# Mutating a minibinder against a Kocuria GntR family regulator

The target is a GntR family transcriptional regulator from Kocuria, possibly a single domain of it: MIEISQASSLPIYVQLINGVLDEIRNGELTAGDKVMSIRSLASQLEIAPNTVARAYGDLEKLGLIVSRGRKGSFVTGDAKVTAETVSNEALLFVESLSNVPDATRTAVLAQIVRLLGG

The starting binder has 74 residues and three helices: MSEREEFIKFLKENYGIDLKPEEFKKFLPKILEKHREELKEFPEEYAEEKSEKEIADLFNEKLKKLFVKEFKKQ

Predicted starting complex, target first:
Amino acid sequence: MIEISQASSLPIYVQLINGVLDEIRNGELTAGDKVMSIRSLASQLEIAPNTVARAYGDLEKLGLIVSRGRKGSFVTGDAKVTAETVSNEALLFVESLSNVPDATRTAVLAQIVRLLGG
Amino acid sequence: MSEREEFIKFLKENYGIDLKPEEFKKFLPKILEKHREELKEFPEEYAEEKSEKEIADLFNEKLKKLFVKEFKKQ
Repeated sequence: MIEISQASSLPIYVQLINGVLDEIRNGELTAGDKVMSIRSLASQLEIAPNTVARAYGDLEKLGLIVSRGRKGSFVTGDAKVTAETVSNEALLFVESLSNVPDATRTAVLAQIVRLLGG
Repeated sequence: MSEREEFIKFLKENYGIDLKPEEFKKFLPKILEKHREELKEFPEEYAEEKSEKEIADLFNEKLKKLFVKEFKKQ
């Protein structure tokens, strides 16, 4: 289950990304699984839908989930390898990028995954 | 050719640095940790003016310089 903390120094969308990565790493989410919709997750966590949408956008750019339109979003076939690749070093580095726009952070994380993946 | 393979090829062809993929995978996280402060310095207008690809390319260039720097210490 994804949990967020208001006491954490990490932005909520980063906490969401970490939560999904952890569920993939521990097998709670596996390839082909449908992830909770943006609206449903935002309601469950009592956060703004656009915060969830941003996290999901990053997860899609990282290749961890894929959108299939009205059918929802699904965990990709490569998600476990990618999540294991991205774990400590990439997340720590991305979390240190507090002074950059979200788009920059996402692009950098995606590039690290491309260099470590495969 | 993967991004990693292109990166490794660039280092070999331009600087004579010969890294196997598993060596690269071990070294990259160490570069991220050791040079975190330098690597996180981006011009603040980057995300507003640059595409995702252009930002990734800039980051890639920063990494290449650091790989060269670390291997020149040898």

The site lies mainly along the target's last two helices and the loop joining them. It includes the nonpolar Phe93, Val108, Ile112, Leu115 and Leu116, along with the polar Ser96 and Gln111 and the charged Glu89, Arg114 and, earlier in the chain, Lys61.

All structures and binding changes here are computed from modelled interfaces, and none is measured. Every mutation is in the binder, and each mutant is built on and compared with the current lead, initially the starting design.

## Arg4Gln/Phe42Leu

What does Arg4Gln/Phe42Leu do to predicted binding? It makes no real difference. In helix 1, Arg4 hydrogen-bonds to the target backbone at Leu115, Leu116 and Gly117, while Gln4 keeps only the Leu115 bond and adds contact with Gly118. Loop residue Phe42 rests against target Val100 and Val108, but the smaller leucine just grazes Val108. These contacts seem to have some slack.

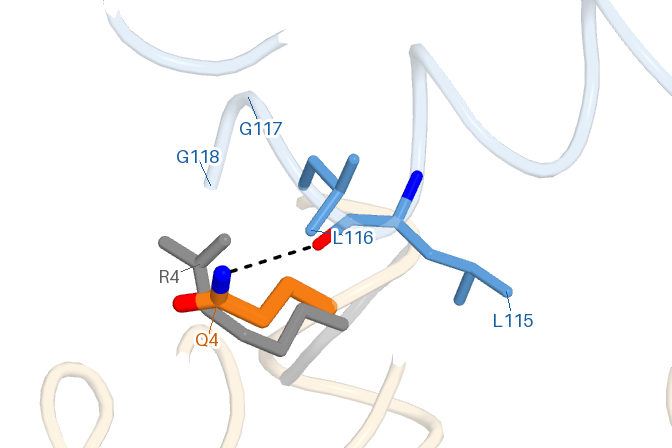
Arg4Gln beside target Leu115 to Gly118, with the old side chain gray, the new one orange and target residues blue. The close-ups each come from a single predicted structure, whose polar contacts are dashed; the description keeps to bonds found in a majority of the models.

## Lys40Glu/Ala56Tyr

How does Lys40Glu/Ala56Tyr fare? It is expected to be a weaker binder. Loop residue Lys40 lies against target Ser96 and Leu97, whereas Glu40 only hydrogen-bonds to Ser96. In helix 3, Tyr56 keeps alanine's contact with target Gln111, reaches Ala107 and hydrogen-bonds to Arg114. However, binder Phe42 loses target Val108 and binder Glu52 loses Ala107, so the new bonds may not repay the lost packing.

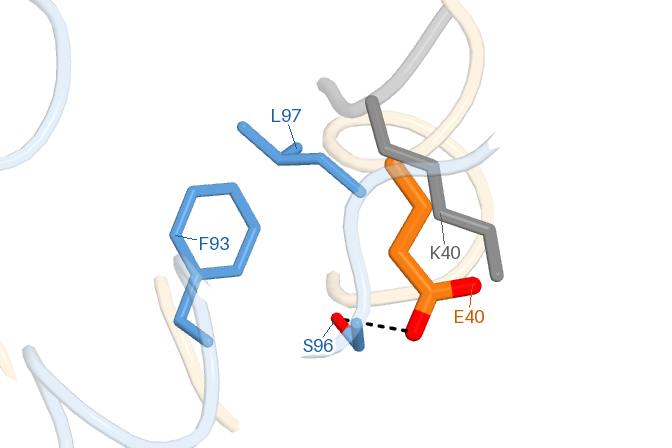
Lys40Glu with target Phe93, Ser96 and Leu97.

## Asn60Ala/Leu63Phe

What follows from Asn60Ala/Leu63Phe in helix 3? The mutant is predicted to bind worse, and its position on the target is uncertain. Alanine cannot make Asn60's side-chain hydrogen bond to target Gln111, and phenylalanine adds bulk where Leu63 only brushes target Leu115. Either could be responsible.

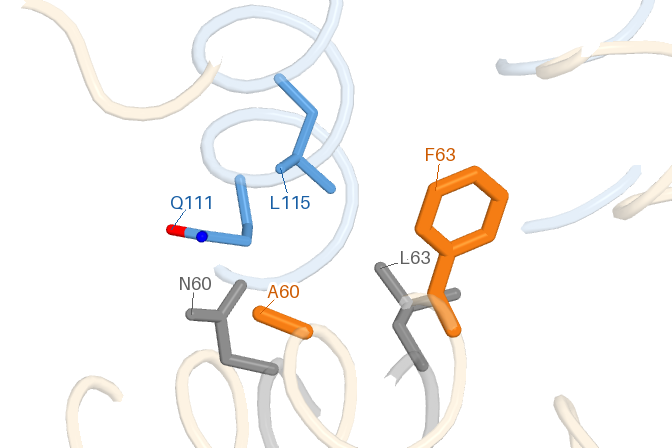
Asn60Ala/Leu63Phe with target Gln111 and Leu115.

## Arg4Val/Leu32Val

How does Arg4Val/Leu32Val compare? It is inferior by the score and cannot be placed reliably. Valine lacks the donors that Arg4 offers the target backbone. In helix 2 it is also shorter than Leu32, which reaches target Phe93 and Ile112, so both positions may lose their grip.

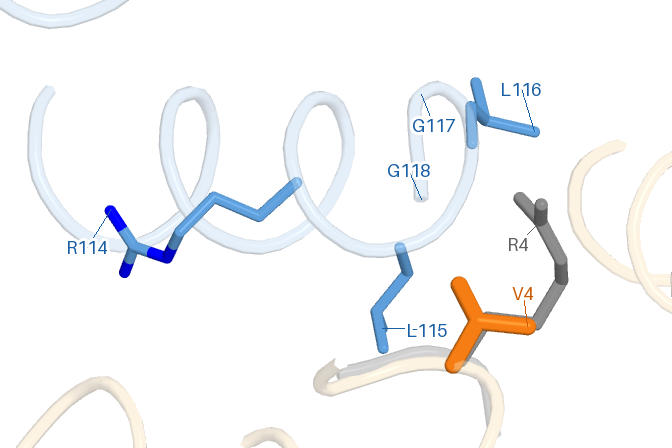
Arg4Val with target Arg114 to Gly118.

## Leu28Val/Phe59Ser

What is the effect of Leu28Val/Phe59Ser? It is computed to be highly unfavorable, with no dependable binding mode. Leu28 in helix 2 meets target Leu115 and Leu116, and Phe59 in helix 3 spans Phe93, Val108, Gln111 and Ile112. Shrinking both, and making one polar, probably hollows out the hydrophobic center of the interface.

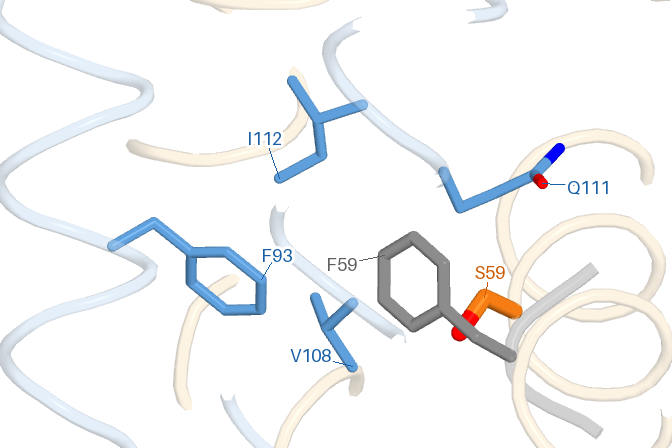
Phe59Ser with target Phe93, Val108, Gln111 and Ile112.

## Phe24Tyr/Glu52His

Where does Phe24Tyr/Glu52His stand? It is predicted to bind worse, and the model is unsure how it docks. Tyrosine adds a hydroxyl where Phe24, in helix 2, makes a nonpolar contact with target Leu115. Histidine removes the negative charge that pairs Glu52, in helix 3, with target Lys61. The two effects cannot be separated.

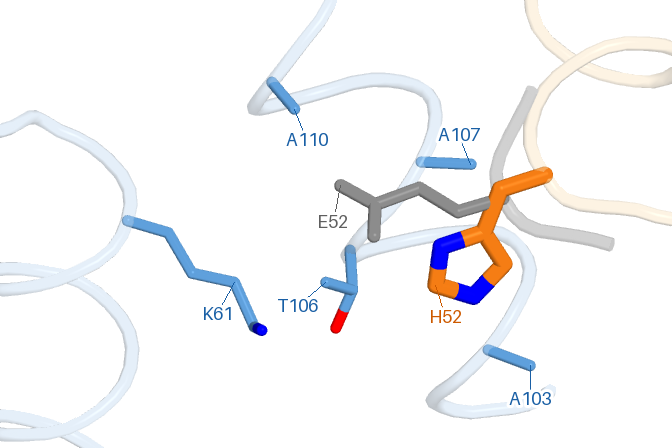
Glu52His with target Lys61, Ala107 and neighboring residues.

## Leu32Gln/Lys40His

What comes of Leu32Gln/Lys40His? A weaker binder is expected, again without a trustworthy placement. Glutamine brings a polar amide to where Leu32 meets target Phe93 and Ile112, which is plausibly costly to bury. Histidine also replaces the flexible Lys40 chain beside target Ser96 and Leu97.

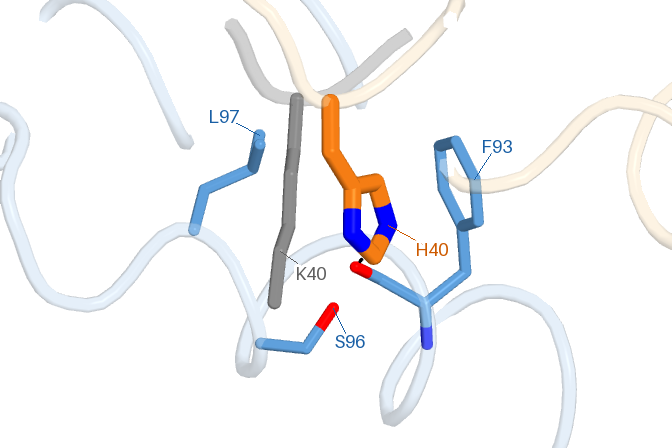
Lys40His with target Phe93, Ser96 and Leu97.

## Phe7Met/Arg36Ala

How does the model respond to Phe7Met/Arg36Ala? The score is essentially level. In helix 1, Met7 only skims target Leu115, which Phe7 contacts firmly. In helix 2, Ala36 still touches target Phe93, suggesting that arginine's long chain is unnecessary there. Binder Glu52 also loses its salt bridge to target Lys61, with no evident net cost.

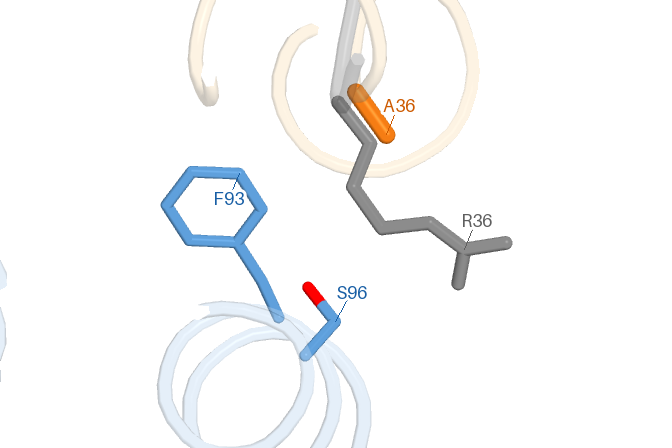
Arg36Ala with target Phe93 and Ser96.

## Phe7Ser/Leu63Met

What happens with Phe7Ser/Leu63Met? Predicted binding stays about the same. The small Ser7 hardly reaches target Leu115, but Met63 settles against it more closely than Leu63 does, and binder Phe59 joins in. Cover from helix 3 may make up for what helix 1 gives away.

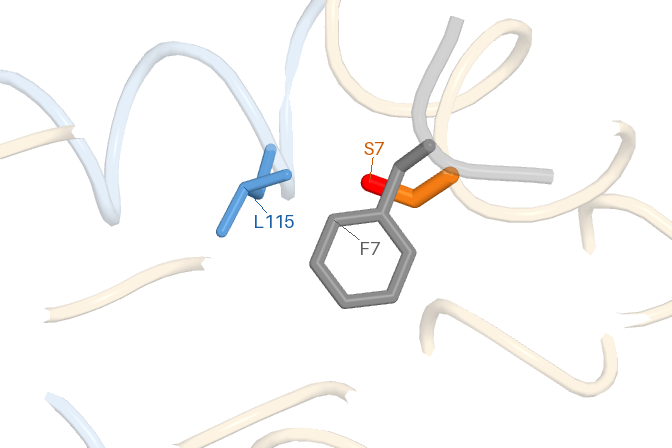
Phe7Ser with target Leu115.

## Met1Ser/Phe59Ile

How does Met1Ser/Phe59Ile rank? It is superior by the score and becomes the current lead. Met1 has no lasting target contact, while Ser1 hydrogen-bonds to the backbone of target Arg114. Ile59 keeps target Val108 and Gln111 but gives up Phe93 and Ile112, and binder Ile55 now reaches Val108. The gain could come from the new bond, from helix 3 seating differently around a compact hydrophobic residue, or from both.

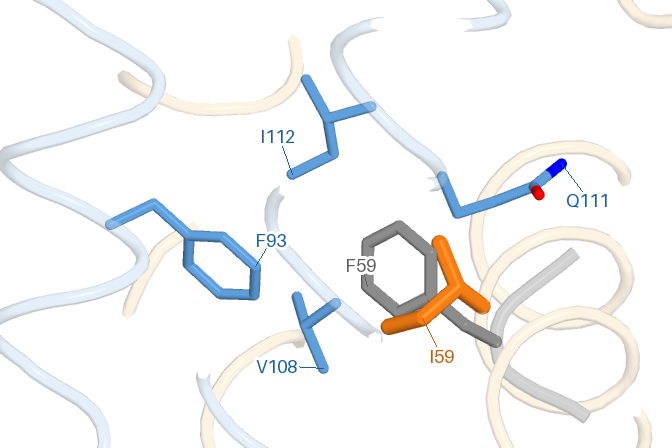
Phe59Ile with target Phe93, Val108, Gln111 and Ile112.

## Leu32Met/Lys40Leu

What does Leu32Met/Lys40Leu bring? It is computed to be neutral. Met32 retains target Phe93 and Ile112 but drops Ala90, which Leu32 touches in the current lead. Leu40 extends lysine's contact with target Ser96 to Phe93 and Leu97, while binder Pro29 loses target Glu89. The gains and losses appear to balance, with position 32 still long and nonpolar.

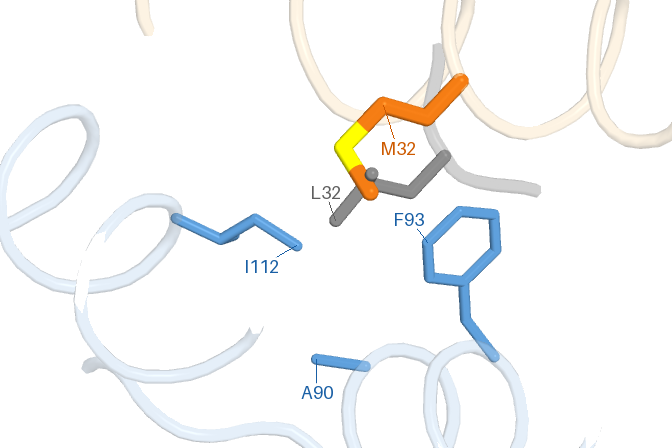
Leu32Met with target Ala90, Phe93 and Ile112.

## Leu32Phe/Glu48Asp

Does Leu32Phe/Glu48Asp shift predicted binding? Not appreciably. Like methionine, Phe32 holds target Phe93 and Ile112 without Ala90, so this patch seems to accept several large hydrophobic shapes. Loop position 48 stays at the fringe of target Pro101 with either acid.

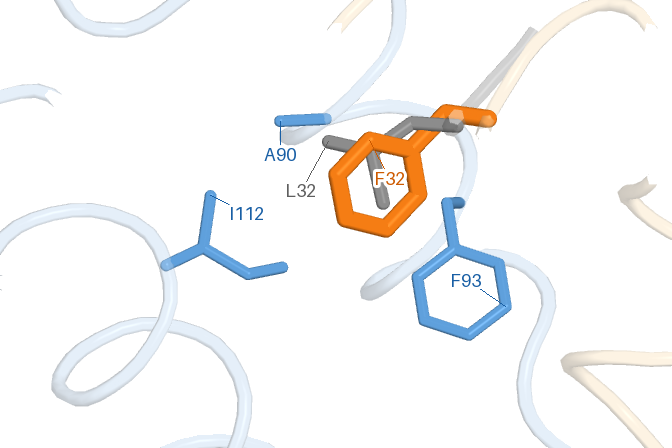
Leu32Phe with target Ala90, Phe93 and Ile112.

## Tyr46Trp/Ile55Leu

How does Tyr46Trp/Ile55Leu perform? It is expected to bind about as well as the current lead. Loop residue Tyr46 only grazes the target, whereas tryptophan reaches Phe93, Leu97 and Val108. Binder Phe42 meanwhile loses target Leu97 and Val100, so one ring may simply be taking over from another. In helix 3, Leu55 keeps isoleucine's contacts with target Thr104, Ala107 and Val108.

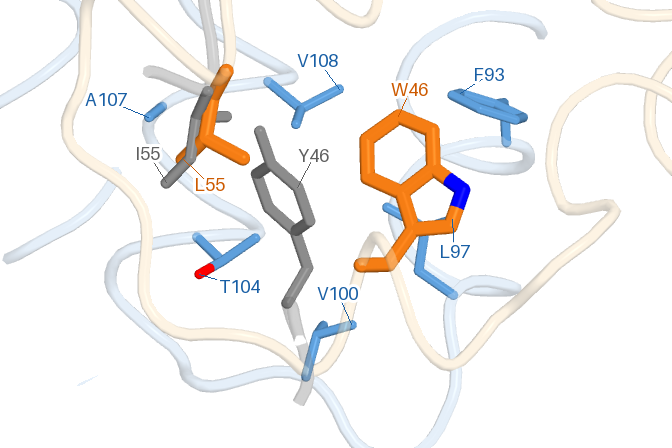
Tyr46Trp/Ile55Leu with target Phe93, Leu97, Val100, Thr104, Ala107 and Val108.

## Arg36Tyr/Lys40Ala

What results from Arg36Tyr/Lys40Ala? The score hardly moves. Arg36 and Lys40 both lean on target Ser96, while their replacements make only faint contact around Phe93 and Ser96, and binder Leu32 loses target Phe93. The two basic side chains apparently contribute little at this edge.

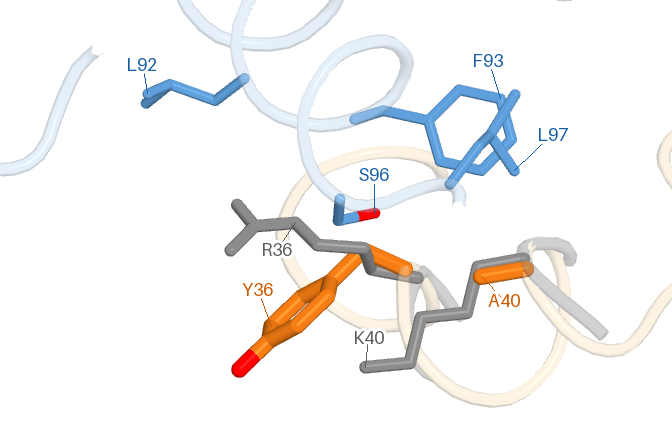
Arg36Tyr/Lys40Ala with target Leu92, Phe93, Ser96 and Leu97.

## Arg4Gln/Ala56Val

How does Arg4Gln/Ala56Val turn out? It is expected to be a stronger binder and takes over as the current lead. Gln4 again keeps only the Leu115 bond among arginine's links to the target backbone, and Val56 presents more nonpolar surface than alanine to target Gln111. Binder Glu52 gains a salt bridge to target Arg114, Ile59 reaches Phe93 and Ser1 meets Gly117, though Ile55 loses Val108. The earlier neutral mutant with Gln4 hints at a role for valine, but neither mutation is tested alone.

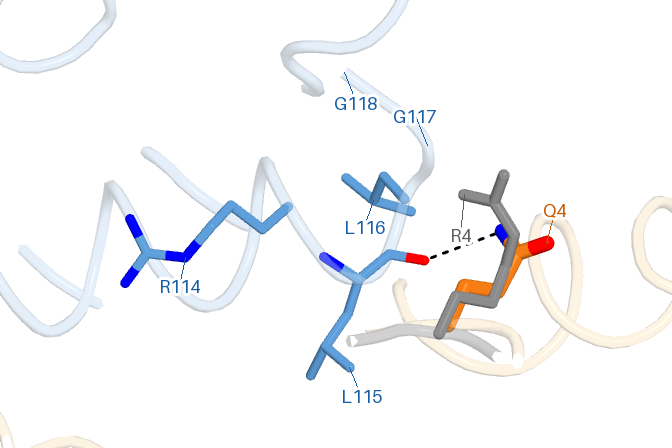
Arg4Gln with target Arg114 to Gly118.

## Pro29Asn/Leu39Asp

What does the model make of Pro29Asn/Leu39Asp? The pair is computed to be favorable, and this mutant is the new current lead. In helix 2, Pro29 touches target Glu89 and Leu116, while Asn29 keeps Glu89 and hydrogen-bonds to Ser87. Loop residue Leu39 contacts target Phe93, but Asp39 has no stable partner. Binder Arg36 gains target Leu92 and a backbone hydrogen bond with Ser96. These added bonds may outweigh the lost nonpolar contacts.

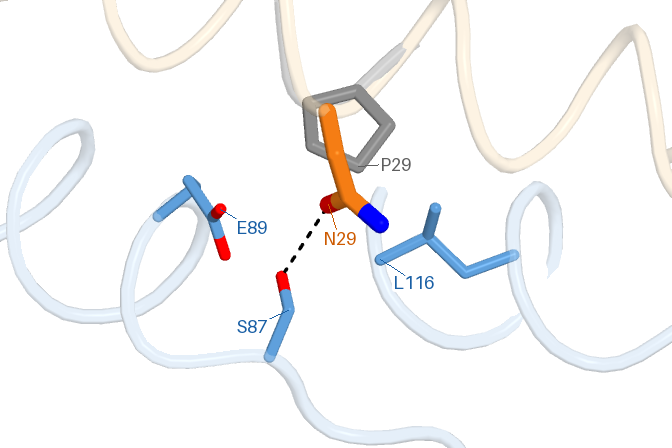
Pro29Asn with target Ser87, Glu89 and Leu116.

## Phe7Met/Glu52Pro

Where does Phe7Met/Glu52Pro fall? It is inferior by the score. Met7 preserves contact with target Leu115, although binder Phe24 loses it. Pro52 gives up the salt bridge to target Lys61 and holds no steady contact. An earlier neutral mutant also has Met7 and lacks that bridge, so proline's backbone constraints in helix 3 are a possible cause.

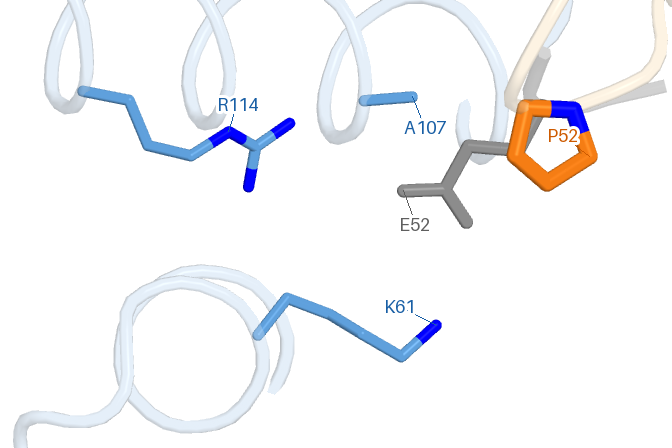
Glu52Pro with target Lys61, Ala107 and Arg114.

## Phe7Asp/Leu28Gln

How does Phe7Asp/Leu28Gln do? It is predicted to bind much worse, and no reliable complex emerges. Phe7 and Leu28 both cover target Leu115, and Leu28 also meets Leu116. A charge and an amide are likely poor partners for these leucines. Position 7 tolerates serine in another mutant, which casts suspicion on Gln28, though aspartate may be harsher than serine.

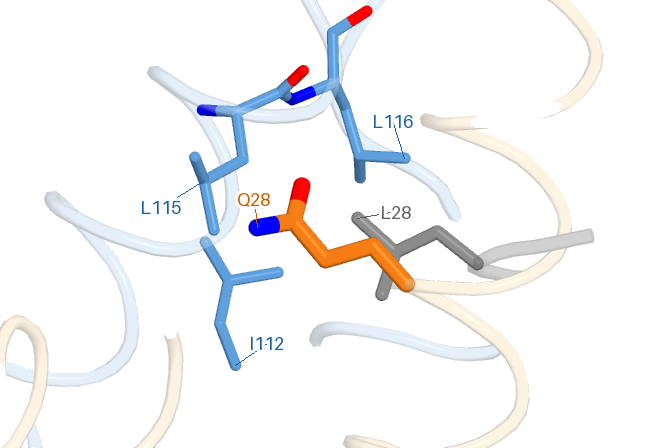
Leu28Gln overlaid on the current lead's pose, with target Ile112, Leu115 and Leu116.

## Phe7Leu/Glu52Arg

What is the outcome of Phe7Leu/Glu52Arg? It is expected to be a far weaker binder, with an uncertain docking position. Leu7 remains a nonpolar partner for target Leu115, but Arg52 puts a positive charge where glutamate pairs with target Lys61, with Arg114 nearby. Repulsion is a reasonable inference, though leucine's share is unknown.

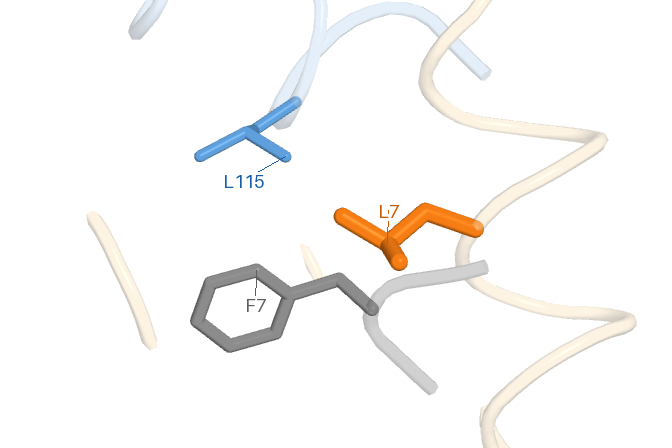
Phe7Leu overlaid on the current lead's pose, with target Leu115.

## The final design

The best design carries Met1Ser/Arg4Gln/Pro29Asn/Leu39Asp/Ala56Val/Phe59Ile. It is predicted to bind far better than the starting design, and its interface is modelled with confidence.

Its sequence is: SSEQEEFIKFLKENYGIDLKPEEFKKFLNKILEKHREEDKEFPEEYAEEKSEKEIVDLINEKLKKLFVKEFKKQ

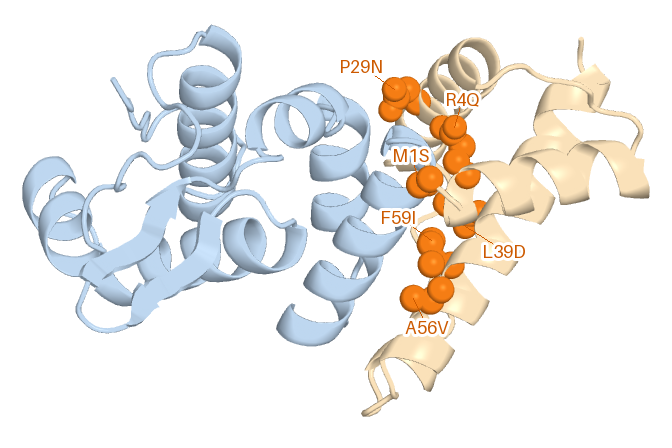
The whole final complex, with the target pale blue, the binder pale orange and side chains that differ from the start as orange spheres.

## What this target wants from a binder

The predictions favor a hydrophobic center, though every mutation comes paired, so lessons about single positions are inferences. Binder Leu28 covers target Leu115 and Leu116, helped at Leu115 by Phe24 and the more adaptable Phe7. Position 32 suits leucine, methionine or phenylalanine against target Phe93 and Ile112. Along helix 3, compact nonpolar Ile55, Val56 and Ile59 fit the target's Thr104, Ala107, Val108 and Gln111.

Around this center, the predictions favor polar side chains with partners. Binder Ser1 and Gln4 bond to the target backbone at Arg114 and Leu115, Asn29 to Ser87, and Glu3 and Asn60 to Gln111. Glutamate at 52 faces target Lys61, and all mutants replacing it score worse. Binder positions 36, 40, 42, 46 and 48 allow some variation, and added contact there need not improve predicted binding.

The predictions argue against short or polar residues at binder positions 28 and 32, serine at 59, and proline or a positive charge at 52. Mutants with a bulky ring at 56 or 63 also score worse, although their partner mutations may share the blame.